The target is a spermine/spermidine acetyltransferase from the PVC group of bacteria.

Target sequence: MVDRSKCEIRISVPEDEIYLTRWLLNPESLLYFPMSDPREVQQSVRIWLDYYKREAVWTALWEGEPCGSAVLNLQPYEKFAHQCLLSIIVDEEYRNKGIGTALMEVLIENAKEKFHIEILHLEVYGGNPAISLYKRFGFKEFGSQDHFIKEPGGGYRSKVYMERRL

Starting minibinder: MNKKELIKAIKELKDEVKKFIKKHKDSDKQLIEELEVDLDLLDKLLERVEESKEENDKRLIRAFKVLSEMIQETMEKVLKKEKEQQ

Structure prediction before any mutation:
Amino acid sequence: MVDRSKCEIRISVPEDEIYLTRWLLNPESLLYFPMSDPREVQQSVRIWLDYYKREAVWTALWEGEPCGSAVLNLQPYEKFAHQCLLSIIVDEEYRNKGIGTALMEVLIENAKEKFHIEILHLEVYGGNPAISLYKRFGFKEFGSQDHFIKEPGGGYRSKVYMERRL
Amino acid sequence: MNKKELIKAIKELKDEVKKFIKKHKDSDKQLIEELEVDLDLLDKLLERVEESKEENDKRLIRAFKVLSEMIQETMEKVLKKEKEQQ
Repeated sequence: MVDRSKCEIRISVPEDEIYLTRWLLNPESLLYFPMSDPREVQQSVRIWLDYYKREAVWTALWEGEPCGSAVLNLQPYEKFAHQCLLSIIVDEEYRNKGIGTALMEVLIENAKEKFHIEILHLEVYGGNPAISLYKRFGFKEFGSQDHFIKEPGGGYRSKVYMERRL
Repeated sequence: MNKKELIKAIKELKDEVKKFIKKHKDSDKQLIEELEVDLDLLDKLLERVEESKEENDKRLIRAFKVLSEMIQETMEKVLKKEKEQQ
């Protein structure tokens, strides 16, 4: 349960690109994202935050400090508009405070009520702690690719596909 | 910090970062690239501050504080890495 006196969720604003860039440049976070250098991070941040124009991206604040973000990657084609890919990140320093739960609640409510999305889906790498958050929100695995990521030290991680009907 | 002071601080930090990049251009490529991304962020922040109608826009002031911390942390990593290569 998130402490509502300490956690606020709002529609993102353009200056939030600074915080999202900081979070994604963190090597611990990059383990779970495909970007490999600062310019790729910059490009991804711009795409992520451009959804503020559709009011489809949110920023979480803990005691006034931005600490996470979630986005609905809205489909551009009408045939696919009933489904949506989501993405979420929480600042590593702010984990275990219910911020991921609060972001997911706002995202799901808006997906249903504002955007009329019927199916949410996501992709997640094996070992990502967000998997337990997704399971708690009723997401179920529907596929995986073993050995999707080859670690520099010689190991592999899977890529997992999850979805939930709204 | 008022709007005029914030604009001045952003411009001064931009100049500092540009000089640092030039002085350390042969250092760790990814860290220098982070600073180049930070310059683009400073440019966009300056634009937003100049366009803001508020004299005391707390969101923009906070964004500048965080970006300044990011820049200082990256500069420190550059200097540490150069020392390790000596």

All structures and outcomes here come from computation, and no affinity has been measured.

## Variant 1: L45Y/R48G/L67I

L45Y/R48G/L67I is predicted to weaken binding greatly. In the starting binder, Leu45 and Leu67 rest against target Ile18, while Arg48 touches target Pro14 and Glu15 and forms a salt bridge with Glu17. Tyrosine adds bulk and glycine removes a side chain, but the variant cannot be placed reliably on the target, so its contacts offer no explanation.

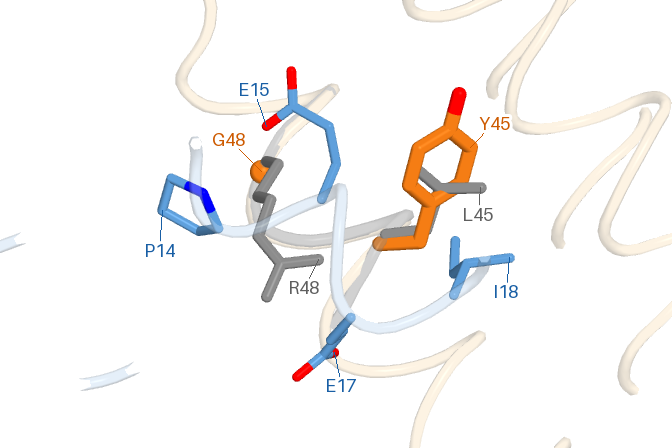
R48G and L45Y, overlaid on the earlier pose near target Pro14, Glu15, Glu17 and Ile18, with old side chains gray, new ones orange and target residues blue. Here and below, any dashes link polar atoms that lie close in one sampled model; the description keeps to bonds found in a majority of the models.

## Variant 2: D40N/V66G/M70N

With D40N/V66G/M70N, computed binding drops sharply. Binder Asn40 hydrogen-bonds to target Gln42 and Arg46 but lacks the aspartate's salt bridge to Arg39. Gly66 gives up the valine's contacts with target Tyr19 and Arg22, and a new hydrogen bond from Asn70 to Arg22 evidently does not compensate.

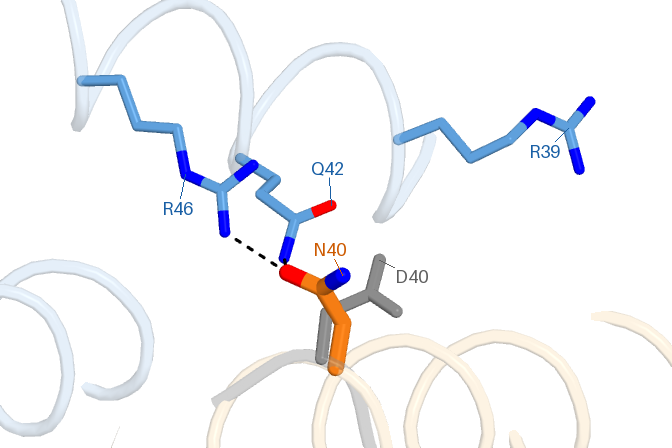
D40N beside target Arg39, Gln42 and Arg46.

## Variant 3: E34S/V37T/R48N

E34S/V37T/R48N is a much poorer predicted binder. On the binder's second helix, Thr37 keeps the valine's partners, but the shorter Ser34 no longer reaches target Leu25. Asn48 only grazes target Pro14 and Glu15 and cannot form a salt bridge with Glu17. Lost reach and charge may both contribute.

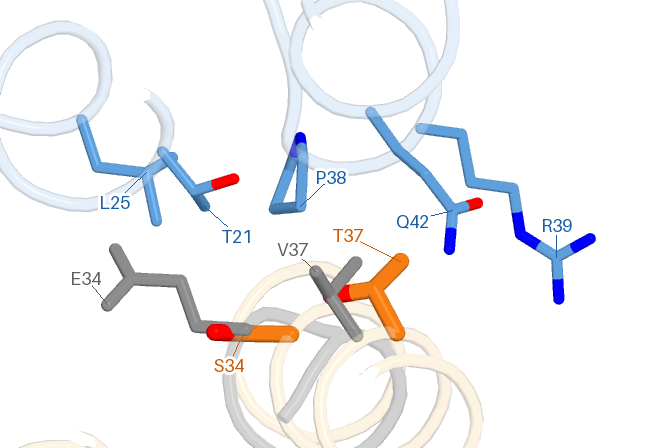
V37T and E34S with target Thr21, Leu25, Pro38, Arg39 and Gln42.

## Variant 4: E36N

E36N leaves computed binding essentially unchanged, and the starting design is kept. Binder Glu36 forms a salt bridge with target Arg39, which the asparagine merely brushes. That bridge appears dispensable, perhaps because binder Asp40 also pairs with Arg39.

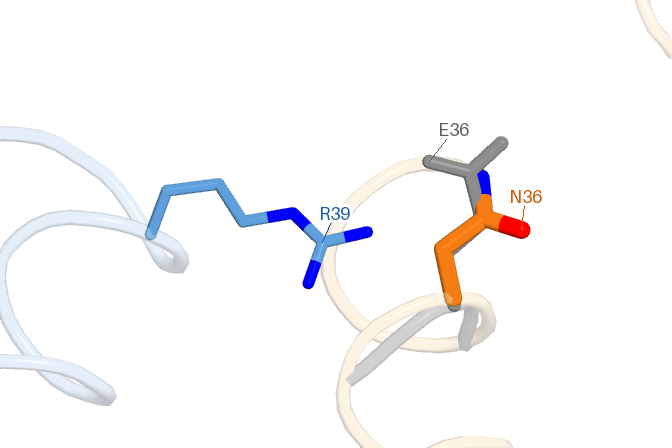
E36N beside target Arg39.

## Variant 5: E36K

Computed binding goes down with E36K. Binder Lys36 has no lasting target contact, and Val37 loses touch with target Arg39, although binder Glu33 gains a salt bridge to it. Since neutral asparagine is tolerated, the likely problem is positive charge near the arginine.

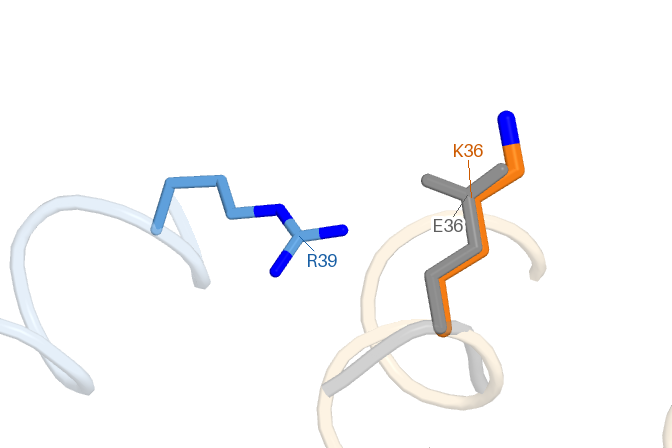
E36K beside target Arg39.

## Variant 6: L45D

L45D is predicted to weaken binding severely. Binder Leu45 lies against target Ile18, which aspartate scarcely reaches, and the backbone hydrogen bond from binder Ala63 to target Tyr19 also disappears. A short, charged side chain is probably a poor partner for this hydrophobic spot.

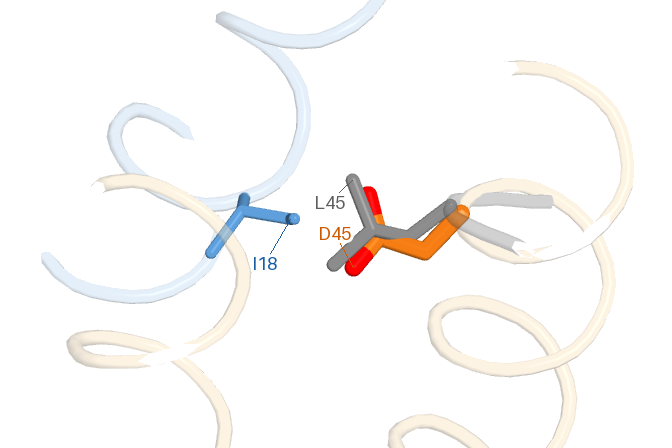
L45D beside target Ile18.

## Variant 7: E33M

E33M is predicted to strengthen binding and becomes the best design so far. Binder Glu33 touches target Pro38 and Arg39 but holds its negative charge close to Asp37. Methionine lies against all these loop and helix residues, so it likely relieves repulsion while adding nonpolar contact.

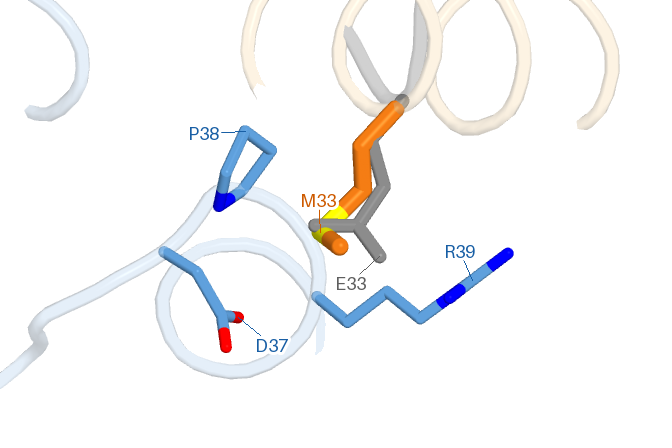
E33M with target Asp37, Pro38 and Arg39.

## Variant 8: V66M

Added to the E33M design, V66M lowers computed binding. On the binder's third helix, methionine keeps the valine's contacts with target Tyr19 and Arg22 and extends to Ile18. Binder Arg62 gains a hydrogen bond to the backbone of target Gly64, but binder Glu69 loses its salt bridge to Arg22. The longer side chain may disturb its neighbors.

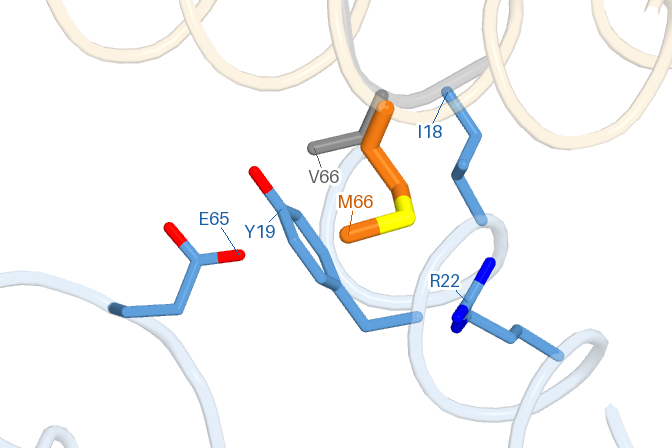
V66M with target Ile18, Tyr19, Arg22 and Glu65.

## Variant 9: Q30M/D38Y/R62K

Q30M/D38Y/R62K is a better predicted binder than the E33M design and replaces it as the best design so far. Binder Tyr38 meets target Leu25, whereas the aspartate had no consistent partner. Met30 stays against target Asp37 but loses the glutamine's hydrogen bond to the Ser36 backbone, and Lys62 preserves the salt bridge to target Glu65. Binder Met70 also gains contact with target Ile18. Added nonpolar contact is a plausible cause, though no single replacement can be credited.

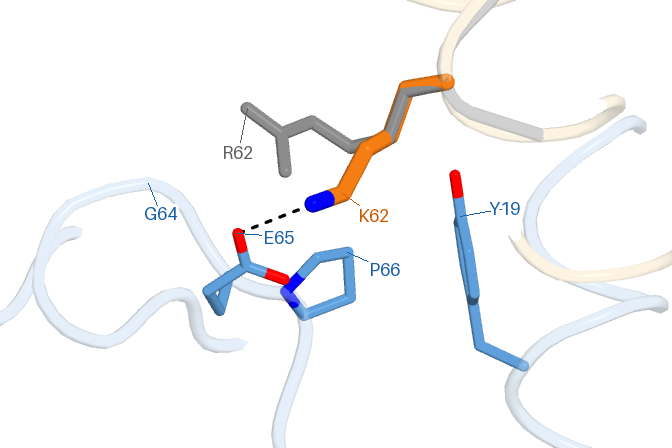
R62K with target Tyr19, Gly64, Glu65 and Pro66.

## Variant 10: V66T

V66T makes little difference to computed binding and is not carried forward. Binder Thr66 keeps the valine's contacts with target Tyr19 and Arg22 and, like methionine, adds Ile18. Threonine closely matches valine in shape, suggesting that compact size matters more here than a fully nonpolar side chain.

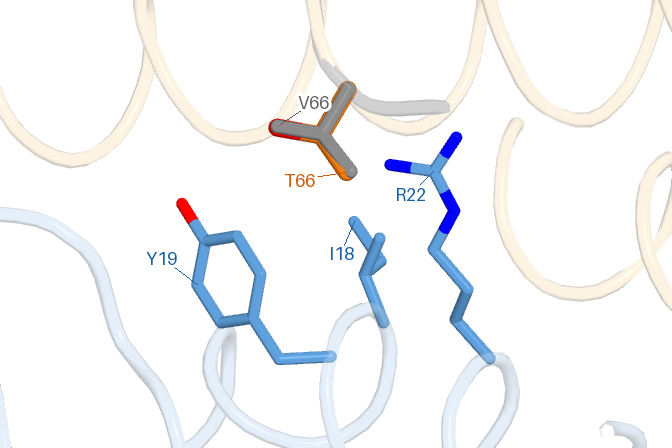
V66T with target Ile18, Tyr19 and Arg22.

## Variant 11: R48D/A63F/M70I

Computed binding falls steeply with R48D/A63F/M70I. Binder Asp48 trades the salt bridge with target Glu17 for a like charge near Glu15. Phe63 reaches target Ile18 but loses the backbone hydrogen bond to Tyr19, while Ile70 keeps the methionine's partners. Binder Leu45 also leaves Ile18, and Asp40 loses its bridge to target Arg39. Repulsion and crowding could both be involved.

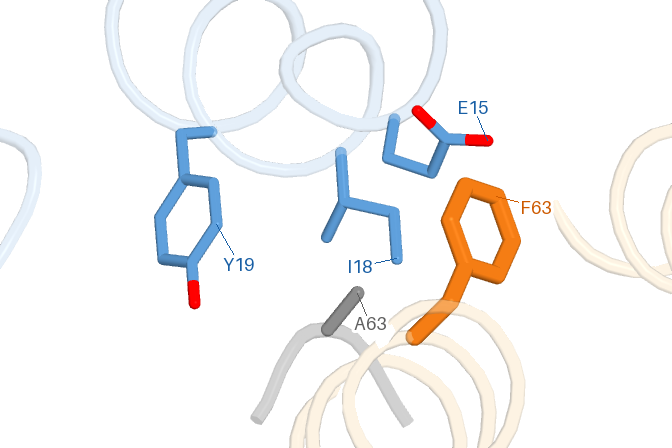
A63F with target Glu15, Ile18 and Tyr19.

## Variant 12: R59Q

R59Q is a poorer predicted binder than the best design so far. Binder Arg59 sits near the like charge of target Arg10, but also lies against Val13. Glutamine removes that charge yet only skims Val13, and binder Ala63 loses contact with target Glu15. The arginine's reach seems to outweigh any repulsion.

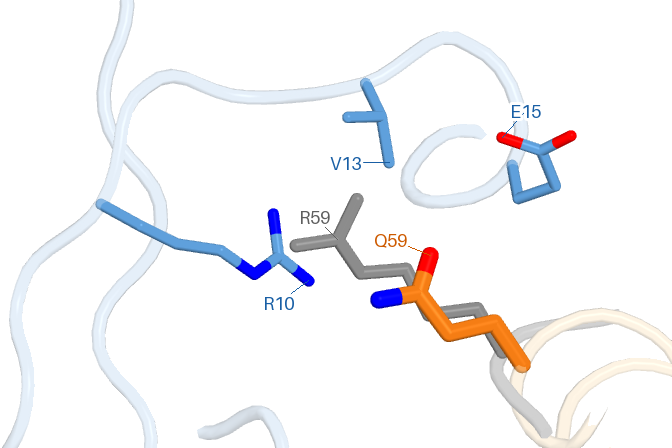
R59Q with target Arg10, Val13 and Glu15.

## Variant 13: E34L/D40P/R59K

E34L/D40P/R59K is predicted to weaken binding substantially. Binder Leu34 keeps the glutamate's partners, but Pro40 forfeits the salt bridge to target Arg39 and the hydrogen bond to Gln42, and may distort the second helix. Lys59 stays near target Arg10 while losing Val13. Elsewhere, binder Tyr38 leaves target Leu25, and Arg48 switches its bridge from target Glu17 to Glu15.

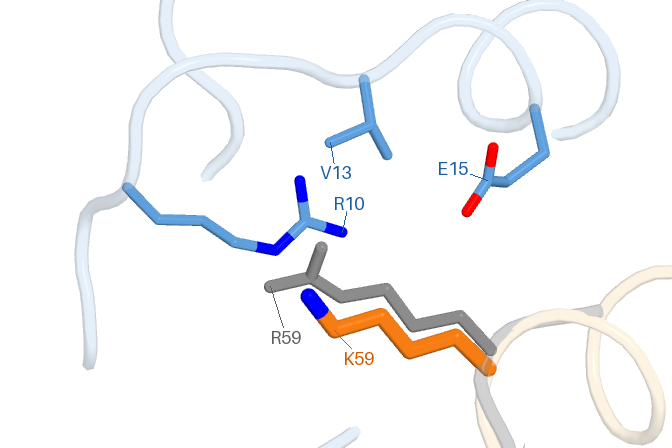
R59K with target Arg10, Val13 and Glu15.

## Variant 14: Y38R/L41K/R48L

Y38R/L41K/R48L gives a much poorer predicted binder. Binder Arg38 retains little of the tyrosine's contact with target Leu25. Lys41 gains a salt bridge to target Glu17, but abandons Ile18 and approaches the positive Arg46. Leu48 still touches target Pro14 and Glu15, without the bridge to Glu17. Together, the replacements appear to put charge where nonpolar contact fits better.

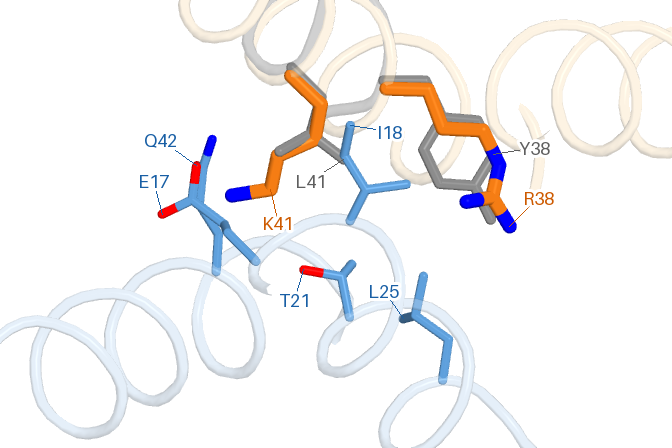
L41K and Y38R with target Glu17, Ile18, Thr21, Leu25 and Gln42.

## Variant 15: E34D/R48E/A63P

With E34D/R48E/A63P, computed binding goes down by a wide margin. Binder Asp34 hardly reaches target Leu25 and Pro38, and Glu48 exchanges the bridge to target Glu17 for a like charge near Glu15. Pro63 loses the backbone hydrogen bond to target Tyr19 and may strain the third helix. Binder Arg59 gains a bridge to Glu15, but Leu45 loses target Ile18.

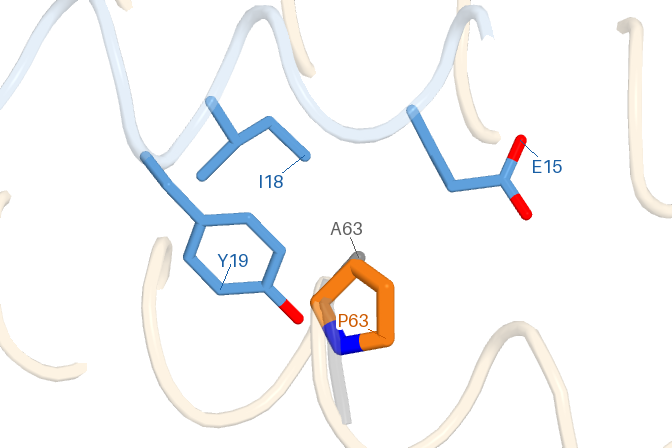
A63P with target Glu15, Ile18 and Tyr19.

## The final design

The best design overall is variant 9, which carries Q30M/E33M/D38Y/R62K. It has a confidently modelled interface and is a far better predicted binder than the starting design.

Final sequence: MNKKELIKAIKELKDEVKKFIKKHKDSDKMLIMELEVYLDLLDKLLERVEESKEENDKRLIKAFKVLSEMIQETMEKVLKKEKEQQ

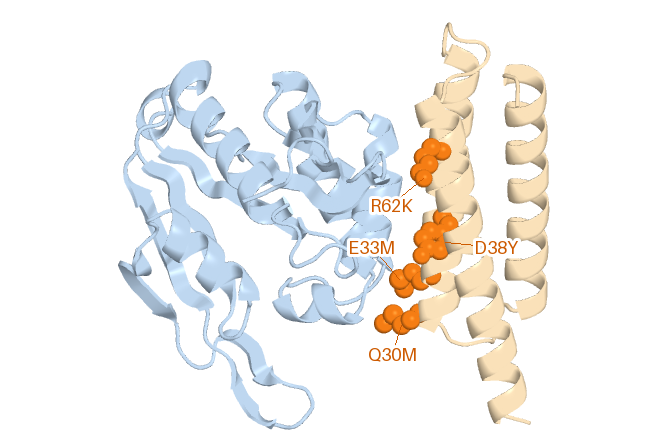
The final complex, with the target pale blue, the binder pale orange and side chains that differ from the start as orange spheres.

## What the target wants

The predictions favor nonpolar cover for target Ile18, supplied by binder Leu41, Leu45, Leu67 and Met70, with the clearest evidence at position 45. They prefer methionine to glutamate at binder position 33, beside target Asp37, and a compact valine or threonine at 66, against target Tyr19 and Arg22. Met30, Tyr38 and Lys62 are supported only as a group.

Among the binder's charged residues, arginine is preferred to glutamine at 59, near target Val13. Arg48, facing target Glu15 and Glu17, and Asp40, facing Arg39 and Gln42, also look worth keeping: every variant that changes them fares much worse, though always with other replacements present. Binder Glu69 and Glu73 complement target Arg22 but are untested, while position 36 accepts glutamate or asparagine.

The predictions argue against lysine at binder position 36, aspartate at 45 and methionine at 66. Less directly, they discourage acids at 48, lysine at 41, shorter side chains at 34, bulk at 63 and proline in either contacting helix.